Our target is an adhesin biosynthesis transcription regulatory family protein from Escherichia.

Here is its sequence: MIKMSSPRYIEKELFWFVIDISNIRSEKVIYALHDHLVEGDTRMDVCDKYKVNPGYLSIKLKEFHRLHEKIKTFIHNNFDCQVDVKYVQDFNKY

And here is our starting minibinder: NEIKRANKIVLKILAKGKEAVEKGGKLSEILEPFFDAGYLAKKYRKKDEIFARGYKLFLKIFAKQLDADSEEEIRKLALEFFEKAEKIFKEGQ

Predicted structure:
Amino acid sequence: MIKMSSPRYIEKELFWFVIDISNIRSEKVIYALHDHLVEGDTRMDVCDKYKVNPGYLSIKLKEFHRLHEKIKTFIHNNFDCQVDVKYVQDFNKY
Amino acid sequence: NEIKRANKIVLKILAKGKEAVEKGGKLSEILEPFFDAGYLAKKYRKKDEIFARGYKLFLKIFAKQLDADSEEEIRKLALEFFEKAEKIFKEGQ
């Protein structure tokens, strides 16, 4: 696996918004996803840290990304350019 | 106090949202008050049970909008939110 720093970490407020909409409820999994997606820790490190099965984390990571993409598509499709930017920034800023 | 003022603001936003639906406004004009209300509900959800209930409703409706097949369905779901949220936040007056 090519290990690169992600050029785009997810902002903390947006991460929790996606979690709020999701059906992901395991604290261990949520914190592992957070440290991976927000803080940039590797999948191996977060699985070790939180004692999460790597295969299970992979499934939940895919679920998270699918939902995040649905949200982005919804915003893009249903707002003009100025409004779309505003709502993305508002969720990230708050 | 701050919570009481926020409750009144949410009710005004909900009324604006219902008005936008009634006059057939652009979807963005309907969704703007929808997300404004959702944001305020989120902001105060840990400080007040009415806001927590409003936020839970917001999340439920938004999840359905993400899977909606048409703009008309998104509009109907927004109206459902405005009407049900109005009842919730009126209890906070």

Nothing here is measured; every structure and outcome is a computed prediction.

## Design 1: E72K

We begin in binder helix 4, where E72 has no lasting contact with the target. Swap in E72K, and predicted binding ends up about the same. The lysine finds no partner either, which probably explains why reversing the charge matters so little. We keep E72.

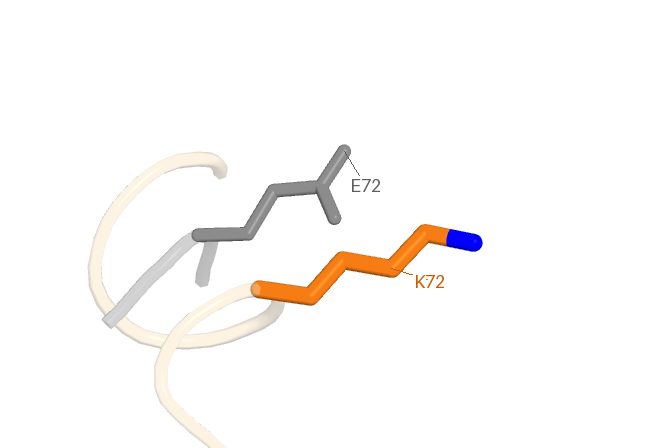
E72K, with no target residue near enough to draw; close-ups show old side chains in gray, new ones in orange and target residues in blue. The close-ups each come from a single predicted structure, whose polar contacts are dashed; the text counts only contacts that most of the models share.

## Design 2: E32N

In helix 2, E32N removes a charge that pairs with target K86. Per the model, binding moves neither up nor down. The asparagine only grazes target F79, so the lost salt bridge seems dispensable. With nothing gained, E32 stays.

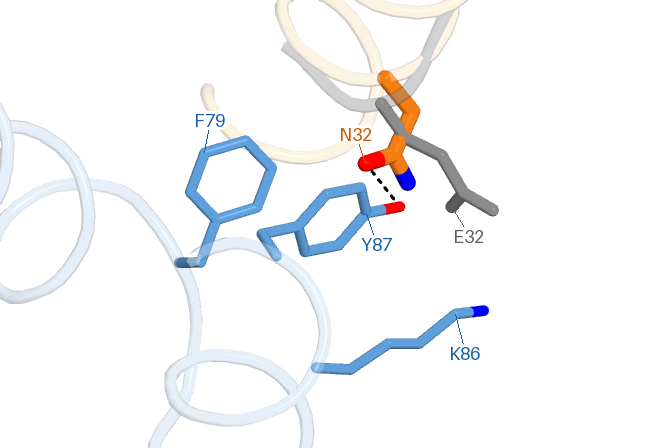
E32N beside target F79, K86 and Y87.

## Design 3: L59D

Binder L59, in helix 3, rests against target D20. In the prediction, L59D renders the binder far less sticky toward the target. The variant cannot be placed reliably, so we have no new contacts to inspect. Plausibly, aspartate both gives up leucine's packing and repels target D20. We keep the leucine.

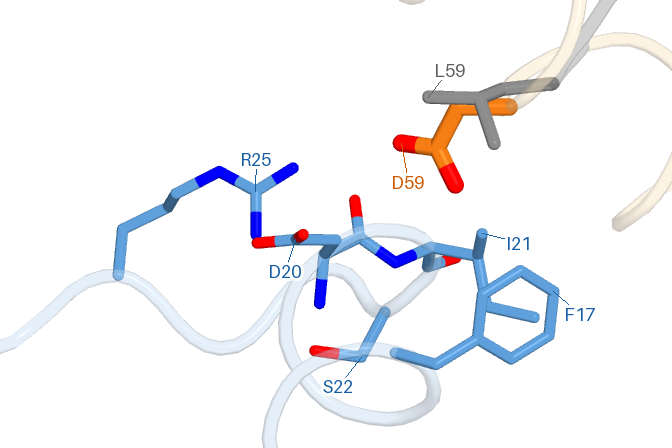
L59D with target F17, D20, I21, S22 and R25.

## Design 4: F35R

F35, in binder helix 2, sits among target F74, I75, F79 and F91. Taken on its own, F35R appears to disfavor modelled binding. The arginine lies against target F79 and Y87, close to the positive K93. Binder K16 and D36 gain contacts with target Y94, but trading hydrophobic packing for charge repulsion probably outweighs them. F35 stays.

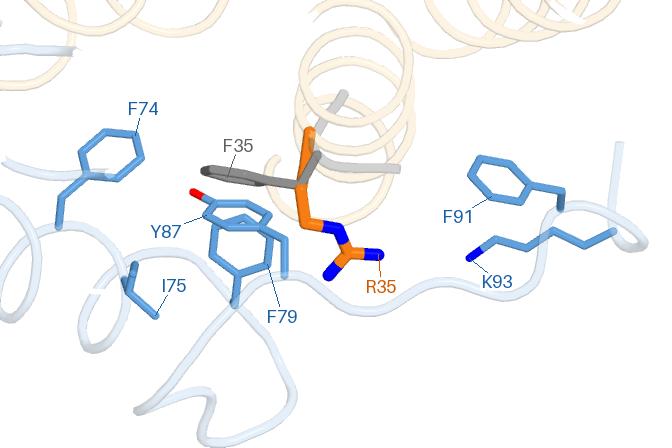
F35R among target F74, I75, F79, Y87, F91 and K93.

## Design 5: L66R

Back in helix 3, binder L66 nestles against target I71 and F74. If L66R goes ahead, the best design so far is predicted to remain the better binder by a wide margin. No trustworthy bound arrangement emerges. The likely trouble is the cost of burying a long, charged side chain in a greasy patch. We retain L66.

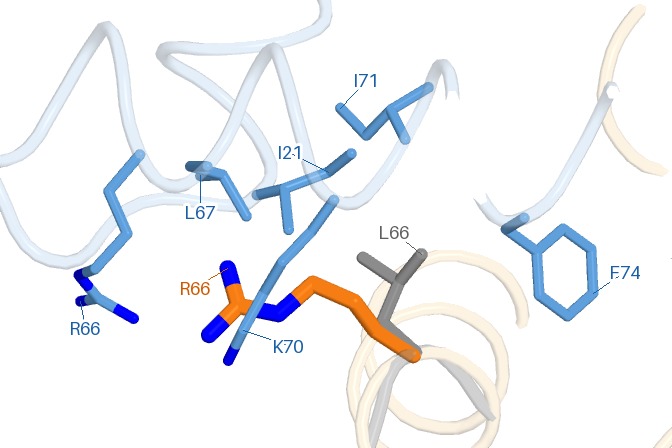
L66R, laid onto the earlier design's pose, with target residues including I21, K70, I71 and F74.

## Design 6: D67K

Next door, binder D67 forms a salt bridge with target K70. For the D67K variant, we'd expect weaker binding than for the best design so far. The lysine holds no steady contact, although binder D36 now packs against and hydrogen-bonds to target Y94. Replacing a complementary charge with a like one probably explains the loss, and D67 stays.

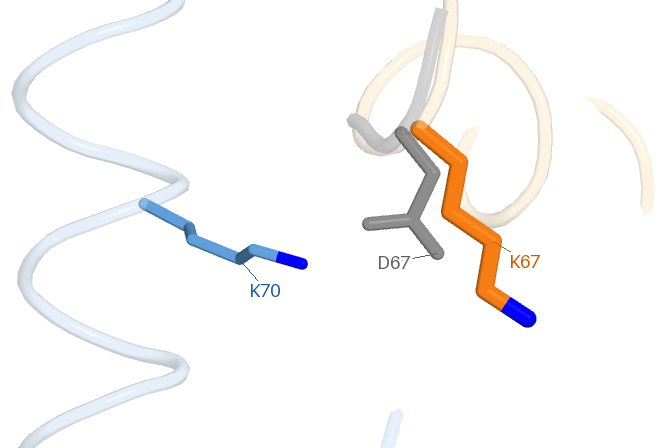
D67K beside target K70.

## Design 7: D36V

In the best design so far, D36 of helix 2 has no stable target partner. Swap in D36V, and we end up with a weaker predicted binder. Valine meets target Y87, while binder F35 loses contact with target I75. The new contact may come at the expense of better packing nearby. We keep D36.

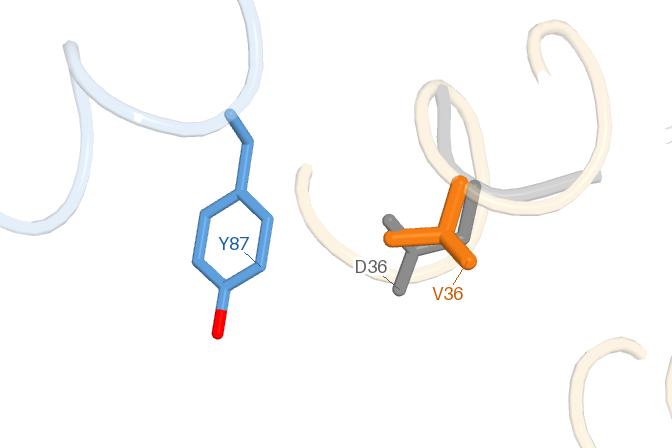
D36V beside target Y87.

## Design 8: P33I

Binder P33, also in helix 2, likewise lacks a steady target contact. Per the model, binding after P33I moves upward, and we carry this substitution forward.

The isoleucine only brushes target Y94, and binder F35 loses its contact with target F74, so the contacts don't readily explain the gain. Proline lacks the backbone hydrogen used in helical hydrogen bonding, and replacing it may let the helix settle more favorably.

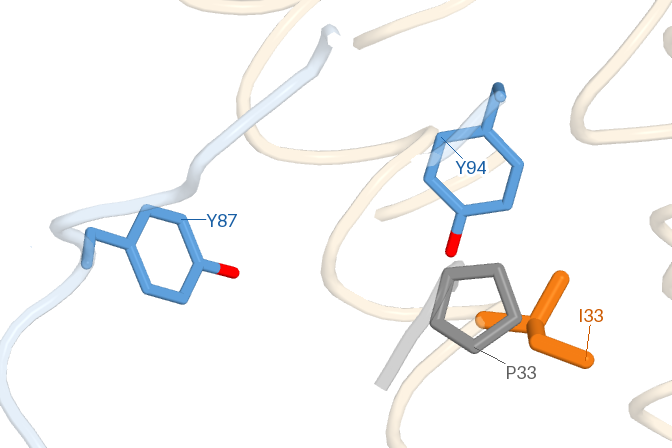
P33I with target Y87 and Y94.

## Design 9: Y39H

With I33 in place, Y39 of binder helix 2 just grazes target F91. In the model, Y39H renders the binder about as sticky as before. Histidine packs against target F91 and Y94, but these contacts apparently offer no net advantage over the larger ring. Y39 stays.

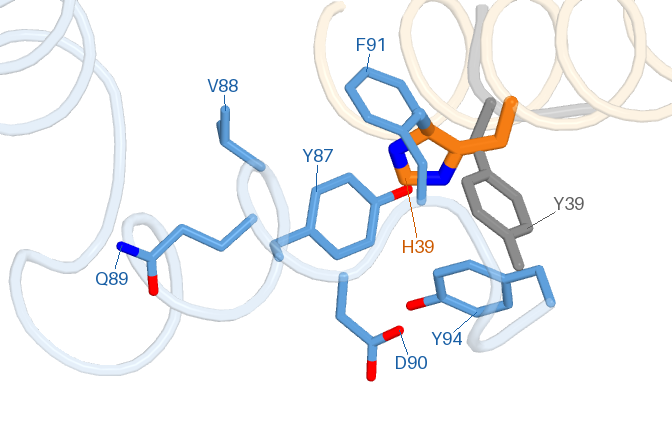
Y39H with target residues including Q89, F91 and Y94.

## Design 10: I13V

Over in helix 1, binder I13 leans on target F91 and Y94. Taken on its own, I13V appears neutral for predicted binding. Valine, one carbon smaller, no longer holds either contact, which suggests that this packing contributes little. We stay with I13.

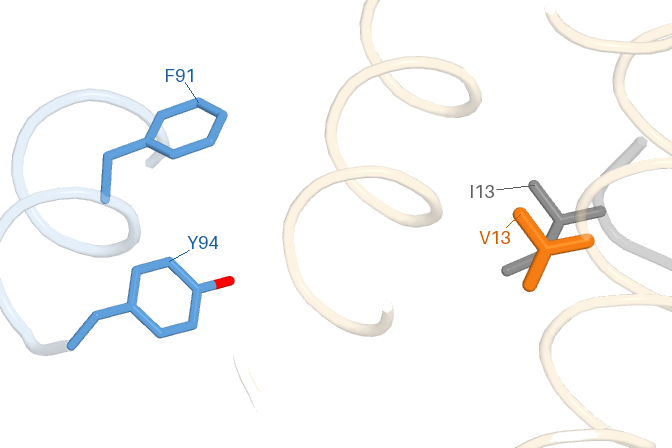
I13V with target F91 and Y94.

## Design 11: Y39M

We return to binder Y39 and its light touch on target F91. If Y39M goes ahead, the best design so far is expected to be roughly matched as a binder. The flexible methionine skims target F17 and F91. Together with the histidine result, this points to a tolerant position. We keep the tyrosine.

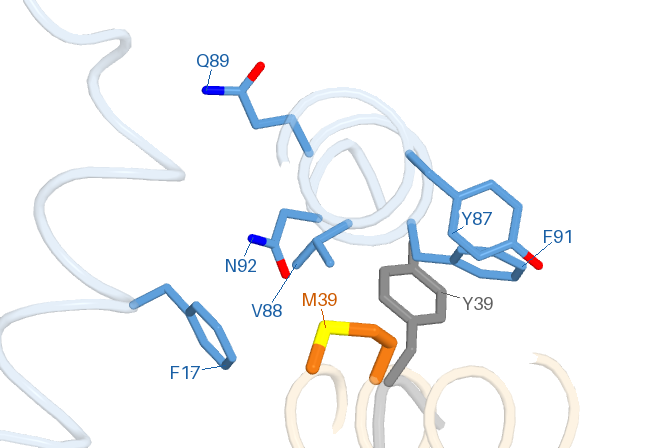
Y39M with target residues including F17, Y87 and F91.

## Design 12: K42R

Further along helix 2, binder K42 has no persistent contact with the target. For the K42R variant, we'd expect stronger binding than for the best design so far.

Arginine forms salt bridges with target E13 and D20. The charge is unchanged, so the likely advantage is geometry: arginine reaches further, and its broad guanidinium group can engage both carboxylates. We carry P33I+K42R forward.

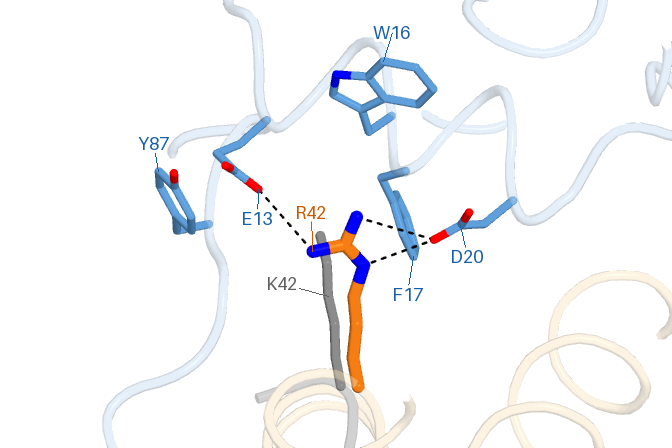
K42R with target E13, W16, F17, D20 and Y87.

## Design 13: K76R

K76, in binder helix 4, has no regular partner on the target. Swap in K76R, and computed binding ends up about level with the best design so far. Arginine makes no steady contact either, so its extra reach presumably goes unused. K76 stays.

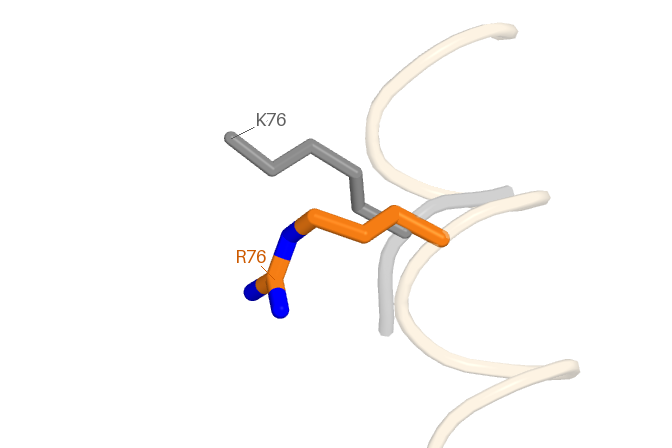
K76R, with no target residue close enough to draw.

## Design 14: K26R

K26, in a binder loop, makes a salt bridge with target D80. Per the model, K26R moves binding neither up nor down. Arginine preserves the same bridge, so either positive side chain seems to serve. We keep the lysine.

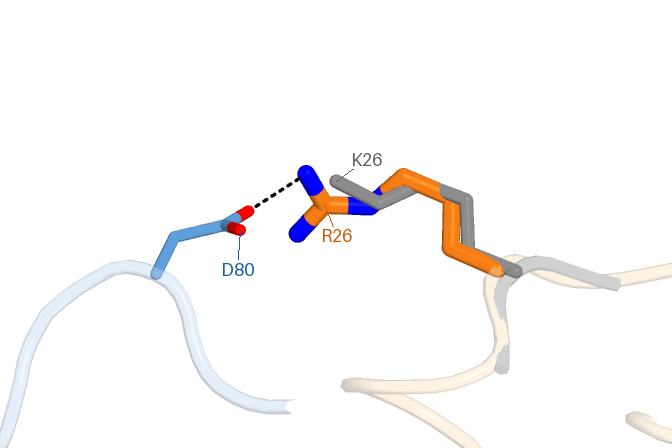
K26R beside target D80.

## Design 15: L59E

We revisit L59 in binder helix 3, packed against target D20. In the prediction, L59E renders the binder less sticky toward the target. Glutamate contacts target D20 and I21, but brings its negative charge close to that of D20. Repulsion would account for both acidic substitutions here, and glutamate's longer chain may preserve enough packing to fare less badly than aspartate. L59 stays.

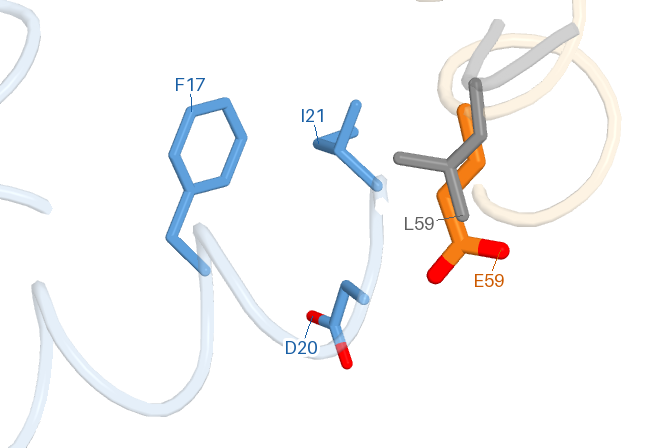
L59E with target F17, D20 and I21.

## Design 16: S28F

S28, early in binder helix 2, lightly touches target loop residues N78, F79 and D80. Taken on its own, S28F appears to disfavor predicted binding. The new ring rests on target F79 alone. That contact doesn't explain the decline, though the bulkier side chain may fit poorly beside this loop. We keep S28.

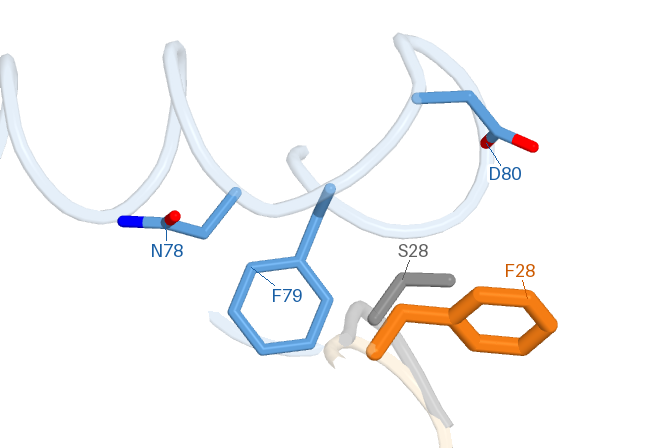
S28F with target N78, F79 and D80.

## What this target wants

The best design overall carries P33I+K42R and is predicted to bind better than the start, with a confidently modelled interface.

Here is its sequence: NEIKRANKIVLKILAKGKEAVEKGGKLSEILEIFFDAGYLARKYRKKDEIFARGYKLFLKIFAKQLDADSEEEIRKLALEFFEKAEKIFKEGQ

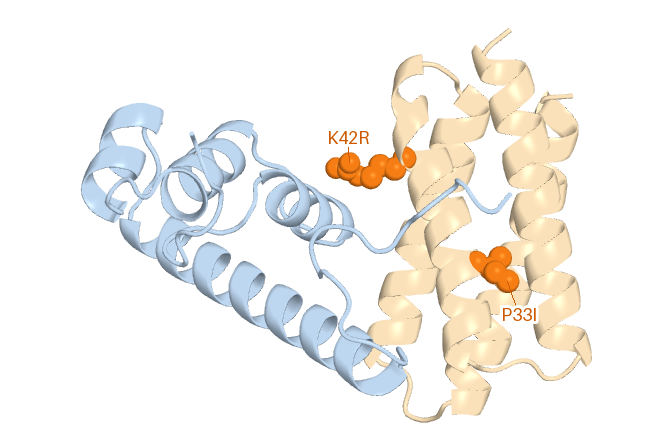
The whole final complex, target in pale blue and binder in pale orange, with the P33I+K42R side chains as orange spheres.

The predictions favor a hydrophobic face on binder helices 2 and 3. L66 covers target I71 and F74, F35 meets target F79, and L59 provides uncharged packing against target D20. Binder L31, F58 and F62 extend this face across target F17, I21, F74 and F79, although no substitution tests them.

Around that face, the predictions favor complementary charges: arginine at binder position 42 for target E13 and D20, and aspartate at 67 for target K70. Lysine and arginine serve equally at 26, opposite target D80. Isoleucine is preferred to proline at 33, possibly for the sake of the helix. Binder positions 13, 32, 39, 72 and 76 tolerate the substitutions tried.

The predictions argue against arginine at binder positions 35 and 66, acidic side chains at 59, and charge reversal at 67. They also prefer small S28 to phenylalanine, and D36 to valine; in the final model, that aspartate pairs with target K93 and hydrogen-bonds to target Y94. Extra hydrophobic contact is therefore no guarantee of better predicted binding. What the predictions favor is an intact nonpolar face, bordered by charges that reach their partners.